# Reviewing a nanobody against a Micromonospora TetR-like protein

A phenylalanine on a helix, with valine, alanine and more aromatic side chains close by, marks this site on the tetracyclin repressor-like C-terminal domain-containing protein from Micromonospora sp. KC213. The structures and binding effects described here all come from computation, with nothing measured experimentally.

Target sequence: MFVDVGEGGQPALSVLLRAAPTHGDATERLQGVFDRQFLPVFRAAYPDQPDIDQRAALVFSQTIGMAYCRYLLRLEPLASMDKNAVHQAIAGVIRHFLTEPIAGPASDSM

Starting nanobody: DVQLVESGGGLVQPGGSLRLSCAASESIADVPLMAWYRQGPGEQRELVAVIKDDGSTNYADSVKGRFTISRDNAKNMVYLLMSNLRPEDTAVYYCNRWLFSPWGQGTQVTVSS

Co-folded model of the target and the binder:
């Protein structure tokens, strides 16, 4: 669950997400969450992936995007979708970024 | 929705062993990563061990050779076998799947003296 009801951390994340576009301090704190909490588990789990930092960043972006749109902006139909269906769909995207090629081929220059 | 409940903590003497359990309310077979973390007094939460869906594992240097993470997909359980415990292993231990899953209450491990 990306947004939880546990100890204060989820309200702090939602505050940081709302403030990040307009306050560099909030951006620095979000960078800290990525660097200290998010990235280390991916590096530990995928020690042989030379691009794991980039993959983890892509995973982070999808997680944040879903949480922002569903819980902060409450965009429909996402806000009313079954939570398990949303998590399952996002898990598929996450698995793709961890296991499939993500760097564009040279033809991306077109 | 997926609830993760940690148990098995307690008071042990240095050199002792404990097995921590993490019970999941839904299947963990397709979950890419399961991990144990710990948070000691006045410290930040730190990664202890990770296990992938293919069964491969990695450990923090501070516990390598003493702790073993495992999973039982049939029972939806993740375990942390802790051996040769030291006072610095005293912490609340948490399990987690996906990186933004809610933290549970954790289970307290106290290694006396």
């Amino acid at each position: 669950m990306f947004v939880d009801v546990g100890e204060g951390g989820q309200p702090a994340l939602s505050v940081l997400l709302r403030a990040a576009p307009t306050h560099g301090d909030a951006t620095e704190r979000l960078q800290g969450v990525f660097d200290r909490q998010f990235l280390p588990v991916f590096r530990a789990a995928y020690p042989d992936q030379p691009d794991i930092d980039q993959r983890a960043a892509l995973v982070f972006s999808q997680t944040i995007g879903m949480a922002y749109c569903r819980y902060l902006l409450r965009l429909e139909p996402l806000a009313s979708m079954d939570k398990n269906a949303v998590h399952q769909a996002i898990a598929g995207v996450i698995r793709h970024f961890l296991t499939e090629p993500i760097a564009g081929p040279a033809s991306d220059s077109m | 929705d997926v609830q993760l409940v940690e148990s098995g903590g307690g008071l042990v003497q240095p050199g002792g062993s404990l097995r921590l359990s993490c019970a999941a309310s839904e299947s963990i077979a397709d979950v890419p990563l399961m991990a144990w973390y710990r948070q000691g007094p006045g410290e930040q939460r730190e990664l202890v061990a990770v296990i992938k869906d293919d069964g491969s594992t990695n450990y923090a240097d501070s516990v390598k050779g003493r702790f073993t993470i495992s999973r039982d997909n049939a029972k939806n359980m993740v375990y942390l076998l802790m051996s040769n415990l030291r006072p610095e292993d005293t912490a609340v231990y948490y399990c987690n799947r996906w990186l933004f899953s809610p933290w549970g209450q954790g289970t307290q491990v106290t290694v006396s003296s």

Numbering is sequential along each chain and follows no antibody scheme. That phenylalanine is target F38, which the starting binder meets with CDR3 residues L99 and F100. Binder L33, V50 and K52 gather around target A45, while binder W98 rests on target I94 and binder D53 forms a salt bridge with target R95.

## L33->V + A35->W + K52->M

With L33->V + A35->W + K52->M, predicted binding is weaker. In the starting design, L33 in CDR1 lies against target F42 and A45, K52 in CDR2 hydrogen-bonds to the backbone of target A45, and A35 has no steady contact. The variant cannot be placed reliably on the target, so no single mutation can be blamed.

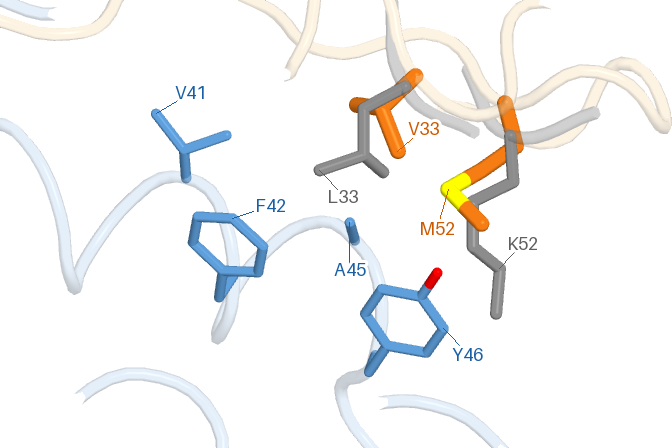
L33->V and K52->M beside target V41, F42, A45 and Y46, with old side chains gray, new ones orange and target residues blue. In every panel, a dashed line is a polar contact in that particular model; the discussion ignores those that don't recur across predictions.

## V31->P + V50->D + W98->E

V31->P + V50->D + W98->E weakens predicted binding. Binder V31 has no stable contact to lose, but V50 covers target A44 and A45, and W98 meets target I94. Putting carboxylates against these nonpolar residues may be costly, though the variant has no dependable pose to confirm it.

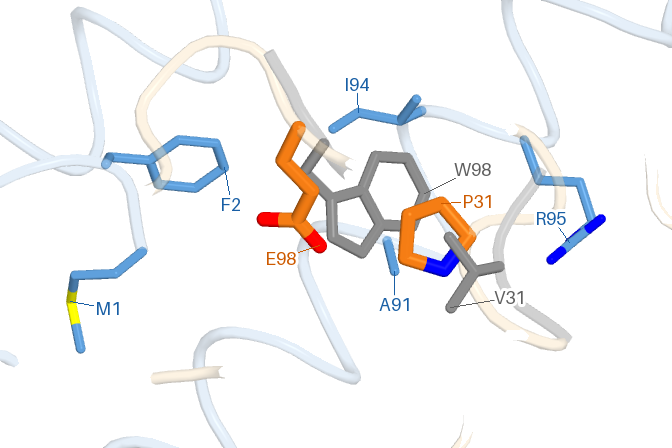
W98->E and V31->P, overlaid on the earlier pose, near target A91, I94 and R95.

## L33->S

Predicted binding is weaker with L33->S alone. Leucine's fit against target F42 and A45 gives way to an uncertain pose. The small, polar serine probably cannot cover this hydrophobic patch.

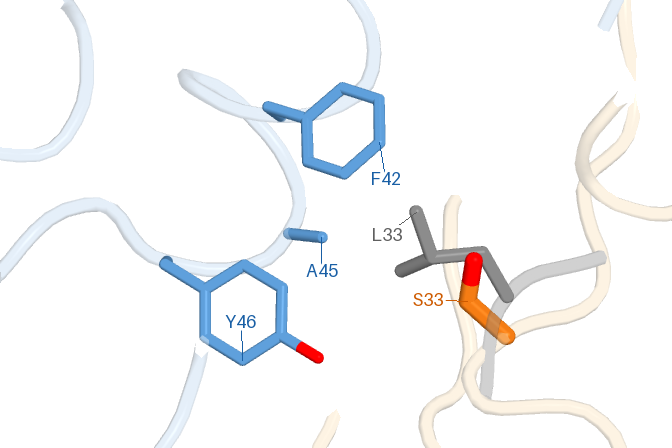
L33->S beside target F42, A45 and Y46.

## A35->W + K52->F + N58->F

The variant A35->W + K52->F + N58->F is predicted to bind more weakly. Phenylalanines replace the lysine that bonds to target A45 and the asparagine beside target P47. Losing that hydrogen bond is one plausible cause and added bulk at binder position 35 is another, but no reliable complex emerges to distinguish them.

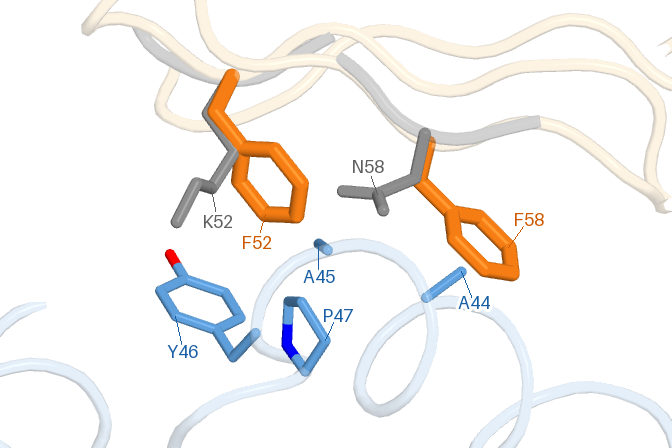
N58->F and K52->F, overlaid on the earlier pose, beside target A44, A45, Y46 and P47.

## N58->K

N58->K leaves predicted binding about the same. The CDR2 lysine keeps the contact with target P47 and also reaches A44, to no evident benefit. The starting sequence remains the best design so far.

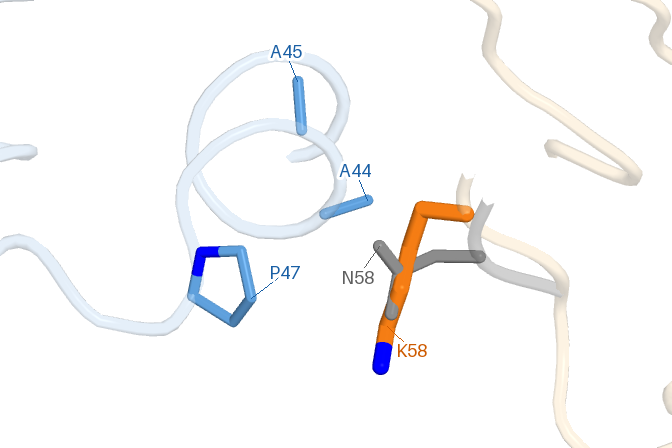
N58->K beside target A44, A45 and P47.

## L99->G

L99->G makes predicted binding stronger. The CDR3 leucine leans on target F38, whereas glycine only grazes target Q37. Elsewhere, binder N58 gains a hydrogen bond to the backbone of target A44. Removing the side chain may let the loop and its surroundings settle more comfortably. G99 is carried forward.

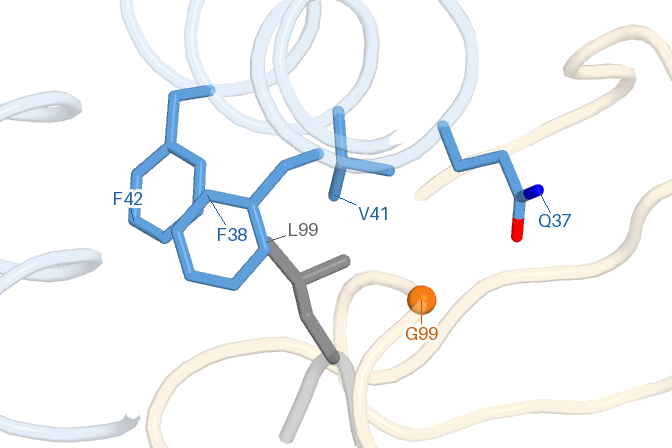
L99->G near target Q37, F38, V41 and F42.

## P32->I

Predicted binding is essentially unchanged by P32->I. Proline in CDR1 touches target I94, and isoleucine extends that contact to R95 and L98. The wider footprint brings no clear advantage here, so proline stays.

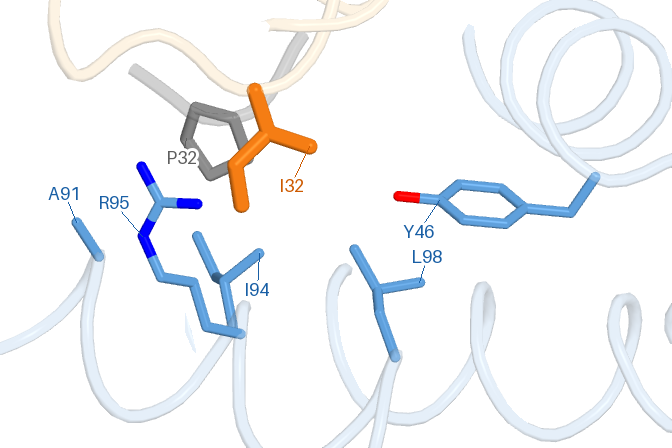
P32->I beside target I94, R95 and L98.

## D30->N + P32->I + W98->D + F100->L

Together, D30->N + P32->I + W98->D + F100->L give far stronger predicted binding. The pose shifts. Binder position 30 trades a backbone hydrogen bond to target R95 for contact with H87, Q88 and A91, and binder I32 reaches target R95 as well as I94. In CDR3, D98 only skims target F38, V41 and F42, where tryptophan sits closely, and L100 keeps target F38 but releases L13, T63 and I64.

Binder G99 gains a backbone hydrogen bond to target Q37, and binder V50 takes over from Y37 against target V41. Binder N58 exchanges its bond to target A44 for contact with P47. Smaller CDR3 side chains may permit this new seating, but the gain belongs to the whole set, and all four mutations are kept.

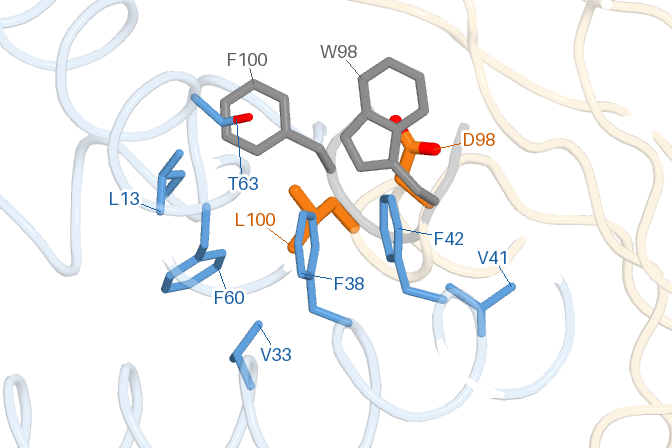
F100->L and W98->D near target F38, V41, F42 and F60.

## S27->T + I32->V + N58->M + L100->V

Against the new best design so far, S27->T + I32->V + N58->M + L100->V has weaker predicted binding. Binder V32 loses target R95, M58 loses target A44, and V50 comes away from target A44 and A45, although V100 still meets target F38. New contacts from binder T27 to target N84 and binder E26 to target K83 apparently do not offset the thinner packing.

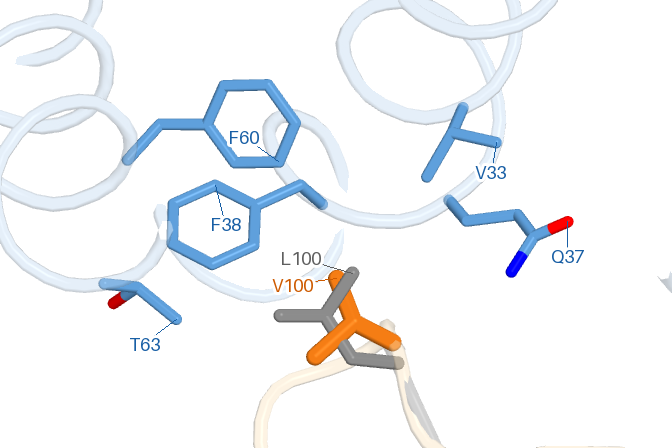
L100->V near target V33, Q37, F38 and F60.

## G99->Y

G99->Y results in weaker predicted binding. Tyrosine reaches target F38 and F42, but the pose moves, the backbone bond to target Q37 disappears, and binder L33 and V50 both leave target V41. Since glycine also outperforms leucine, a bulky side chain here seems to hinder the seating of the rest of the binder.

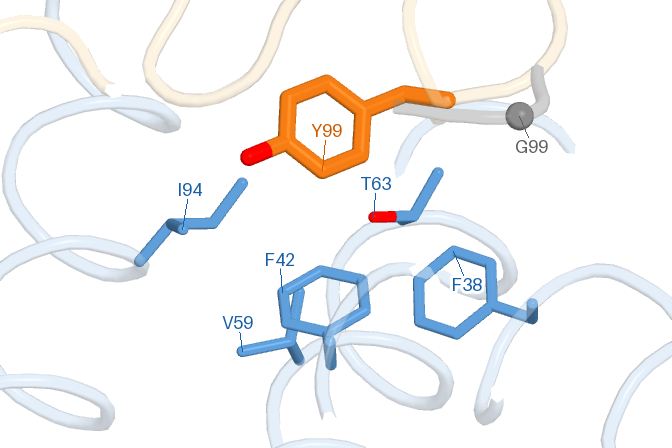
G99->Y near target F38, F42 and T63, with the old binder overlaid on the new pose.

## K52->R + S56->K + P102->K

Predicted binding is stronger with K52->R + S56->K + P102->K. Arginine preserves lysine's hydrogen bond to the target A45 backbone and its packing against A45 and Y46. Binder position 56 has no steady contact before or after, and position 102 loses a faint touch on target D4. Binder N58 regains its bond to the target A44 backbone while leaving P47. These modest differences do not clearly explain the gain. All three mutations are carried forward.

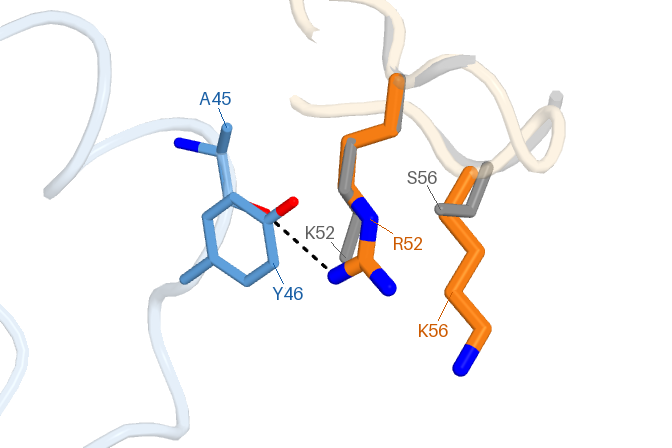
K52->R and S56->K with target A45 and Y46.

## N30->F

N30->F makes little difference to predicted binding. The ring lies against target H87 and Q88, where asparagine meets Q88 and A91. This looks like an even exchange along the helix, and N30 stays.

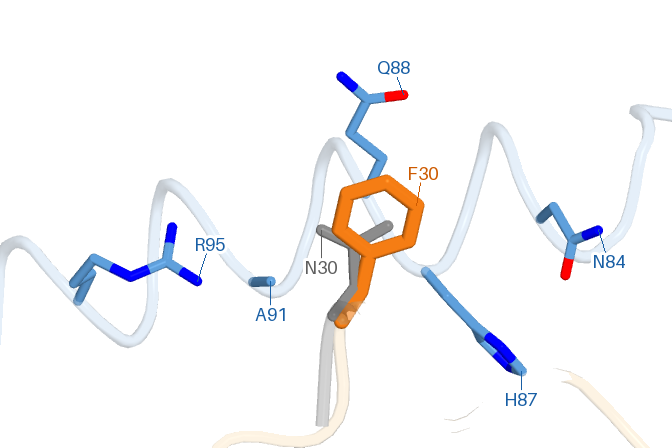
N30->F beside target H87, Q88 and A91.

## L100->I

With L100->I, predicted binding holds level. Isoleucine retains target F38 and F60 and adds V33 and Q37. Either isomer appears to cover the aromatic pair adequately, and leucine is retained.

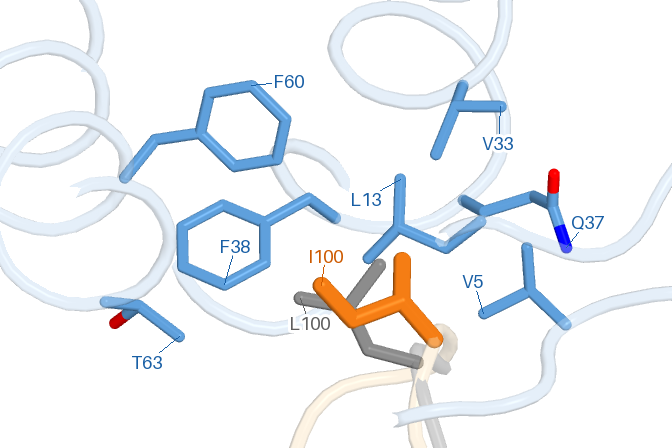
L100->I among target V33, Q37, F38 and F60.

## N30->S + I32->L + V50->I + D53->N

N30->S + I32->L + V50->I + D53->N makes predicted binding far weaker. The pose shifts, and binder N53 lacks aspartate's salt bridge to target R95. Binder S30 and L32 make only glancing contacts in place of packing along target Q88, A91, I94 and R95. Binder I50 keeps valine's partners, but L33 and L47 lose target V41, and G99 loses its bond to target Q37. The damage is widespread and cannot be assigned to one mutation.

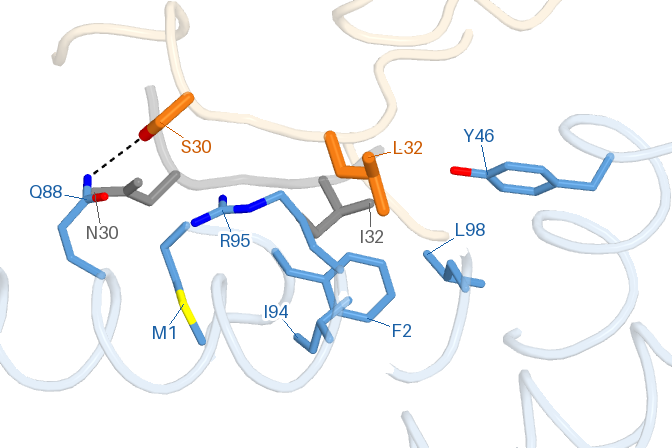
I32->L and N30->S near target M1, F2, Q88, I94 and R95.

## R52->Y

On its own, R52->Y leaves predicted binding far weaker. Arginine bonds to the target A45 backbone and lies along Y46, while the tyrosine variant finds no trustworthy pose. A flexible, positively charged hydrogen-bond donor probably suits this backbone carbonyl better than a rigid ring does. That also fits the weaker combinations containing methionine or phenylalanine here.

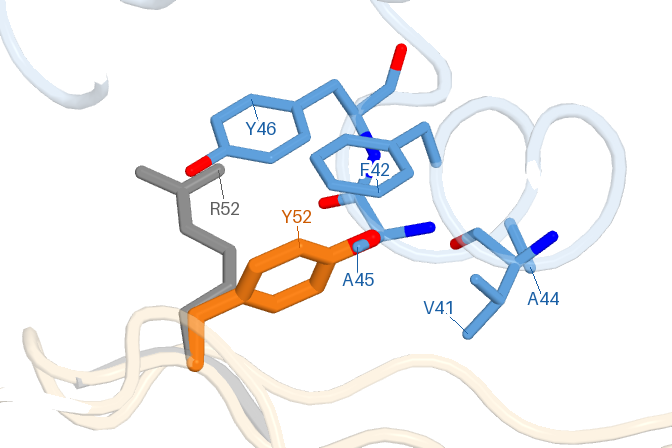
R52->Y, overlaid on the earlier pose, near target A44, A45 and Y46.

## D53->F + N58->R + D98->T + K102->I

Predicted binding is about the same after D53->F + N58->R + D98->T + K102->I. Binder F53 rests against target R95 without a salt bridge, while R58 gives up the bond to target A44 and forms a salt bridge with target D48. Binder T98 settles onto target F38 and F42, and I102 brushes target D4. Elsewhere, binder I32 loses target R95, and L47 and V50 lose target V41. Gains and losses may cancel, and the set is not kept.

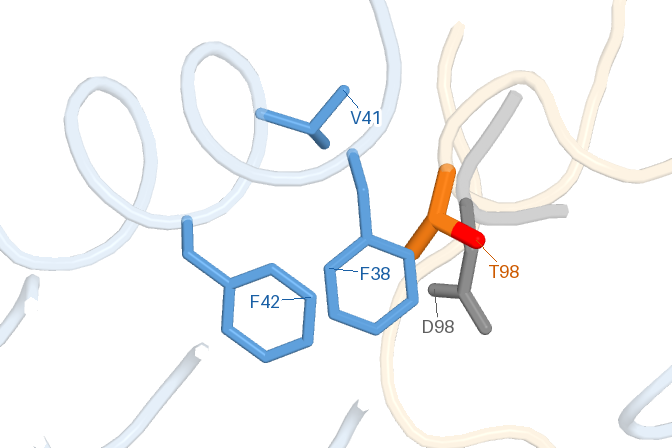
D98->T beside target F38, V41 and F42.

## N30->Y

N30->Y has no appreciable effect on predicted binding. Tyrosine exchanges target A91 for H87 and hydrogen-bonds to Q88. Binder N58 picks up target P47, but G99 loses its bond to target Q37, possibly offsetting these additions. Asparagine remains.

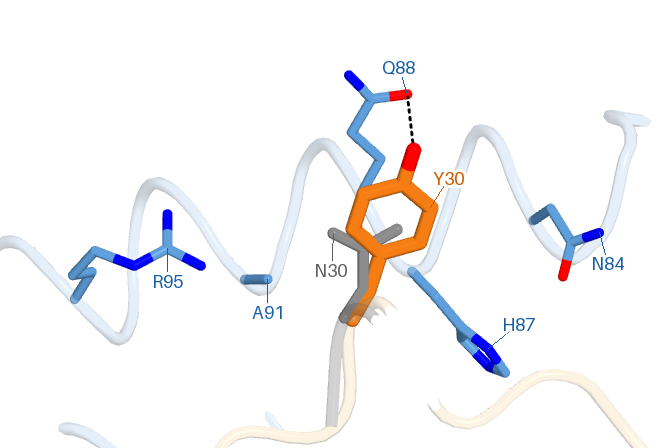
N30->Y beside target H87, Q88 and A91.

## The final design and what the predictions favor

The best design overall carries D30->N + P32->I + K52->R + S56->K + W98->D + L99->G + F100->L + P102->K. Its predicted binding is far stronger than that of the starting nanobody, and its interface is modelled with confidence.

Final sequence: DVQLVESGGGLVQPGGSLRLSCAASESIANVILMAWYRQGPGEQRELVAVIRDDGKTNYADSVKGRFTISRDNAKNMVYLLMSNLRPEDTAVYYCNRDGLSKWGQGTQVTVSS

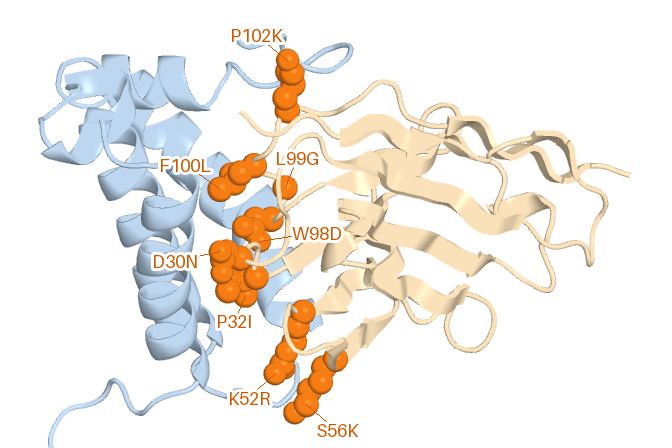
The final complex, with the target pale blue, the binder pale orange and side chains that differ from the start as orange spheres.

The predictions favor aliphatic cover over target V41, F42, A44 and A45, supplied by binder L33, V50 and framework L47. Beside that patch, the target backbone takes hydrogen bonds from binder R52 and N58. Position 52 appears to need arginine or lysine, whereas 58 is more tolerant. In CDR3, the favored arrangement is glycine at 99, with its backbone bonded to target Q37, and leucine or isoleucine at 100 against target F38 and F60.

Across the site, binder I32 covers target I94 and R95, and binder D53 and E26 form salt bridges with target R95 and K83, respectively. The D53 bridge can be lost without a net penalty in one combination, so it is not shown to be essential. Position 30 accepts asparagine or an aromatic ring about equally.

The predictions argue against serine at 33, an aromatic ring at 52 and bulk at 99. They also suggest caution with a charge at 50 or tryptophan at 35, though these appear only in combinations. Extra contacts alone often bring no gain, and the models favor side chains that let the whole binder keep its hydrophobic packing and backbone hydrogen bonds together.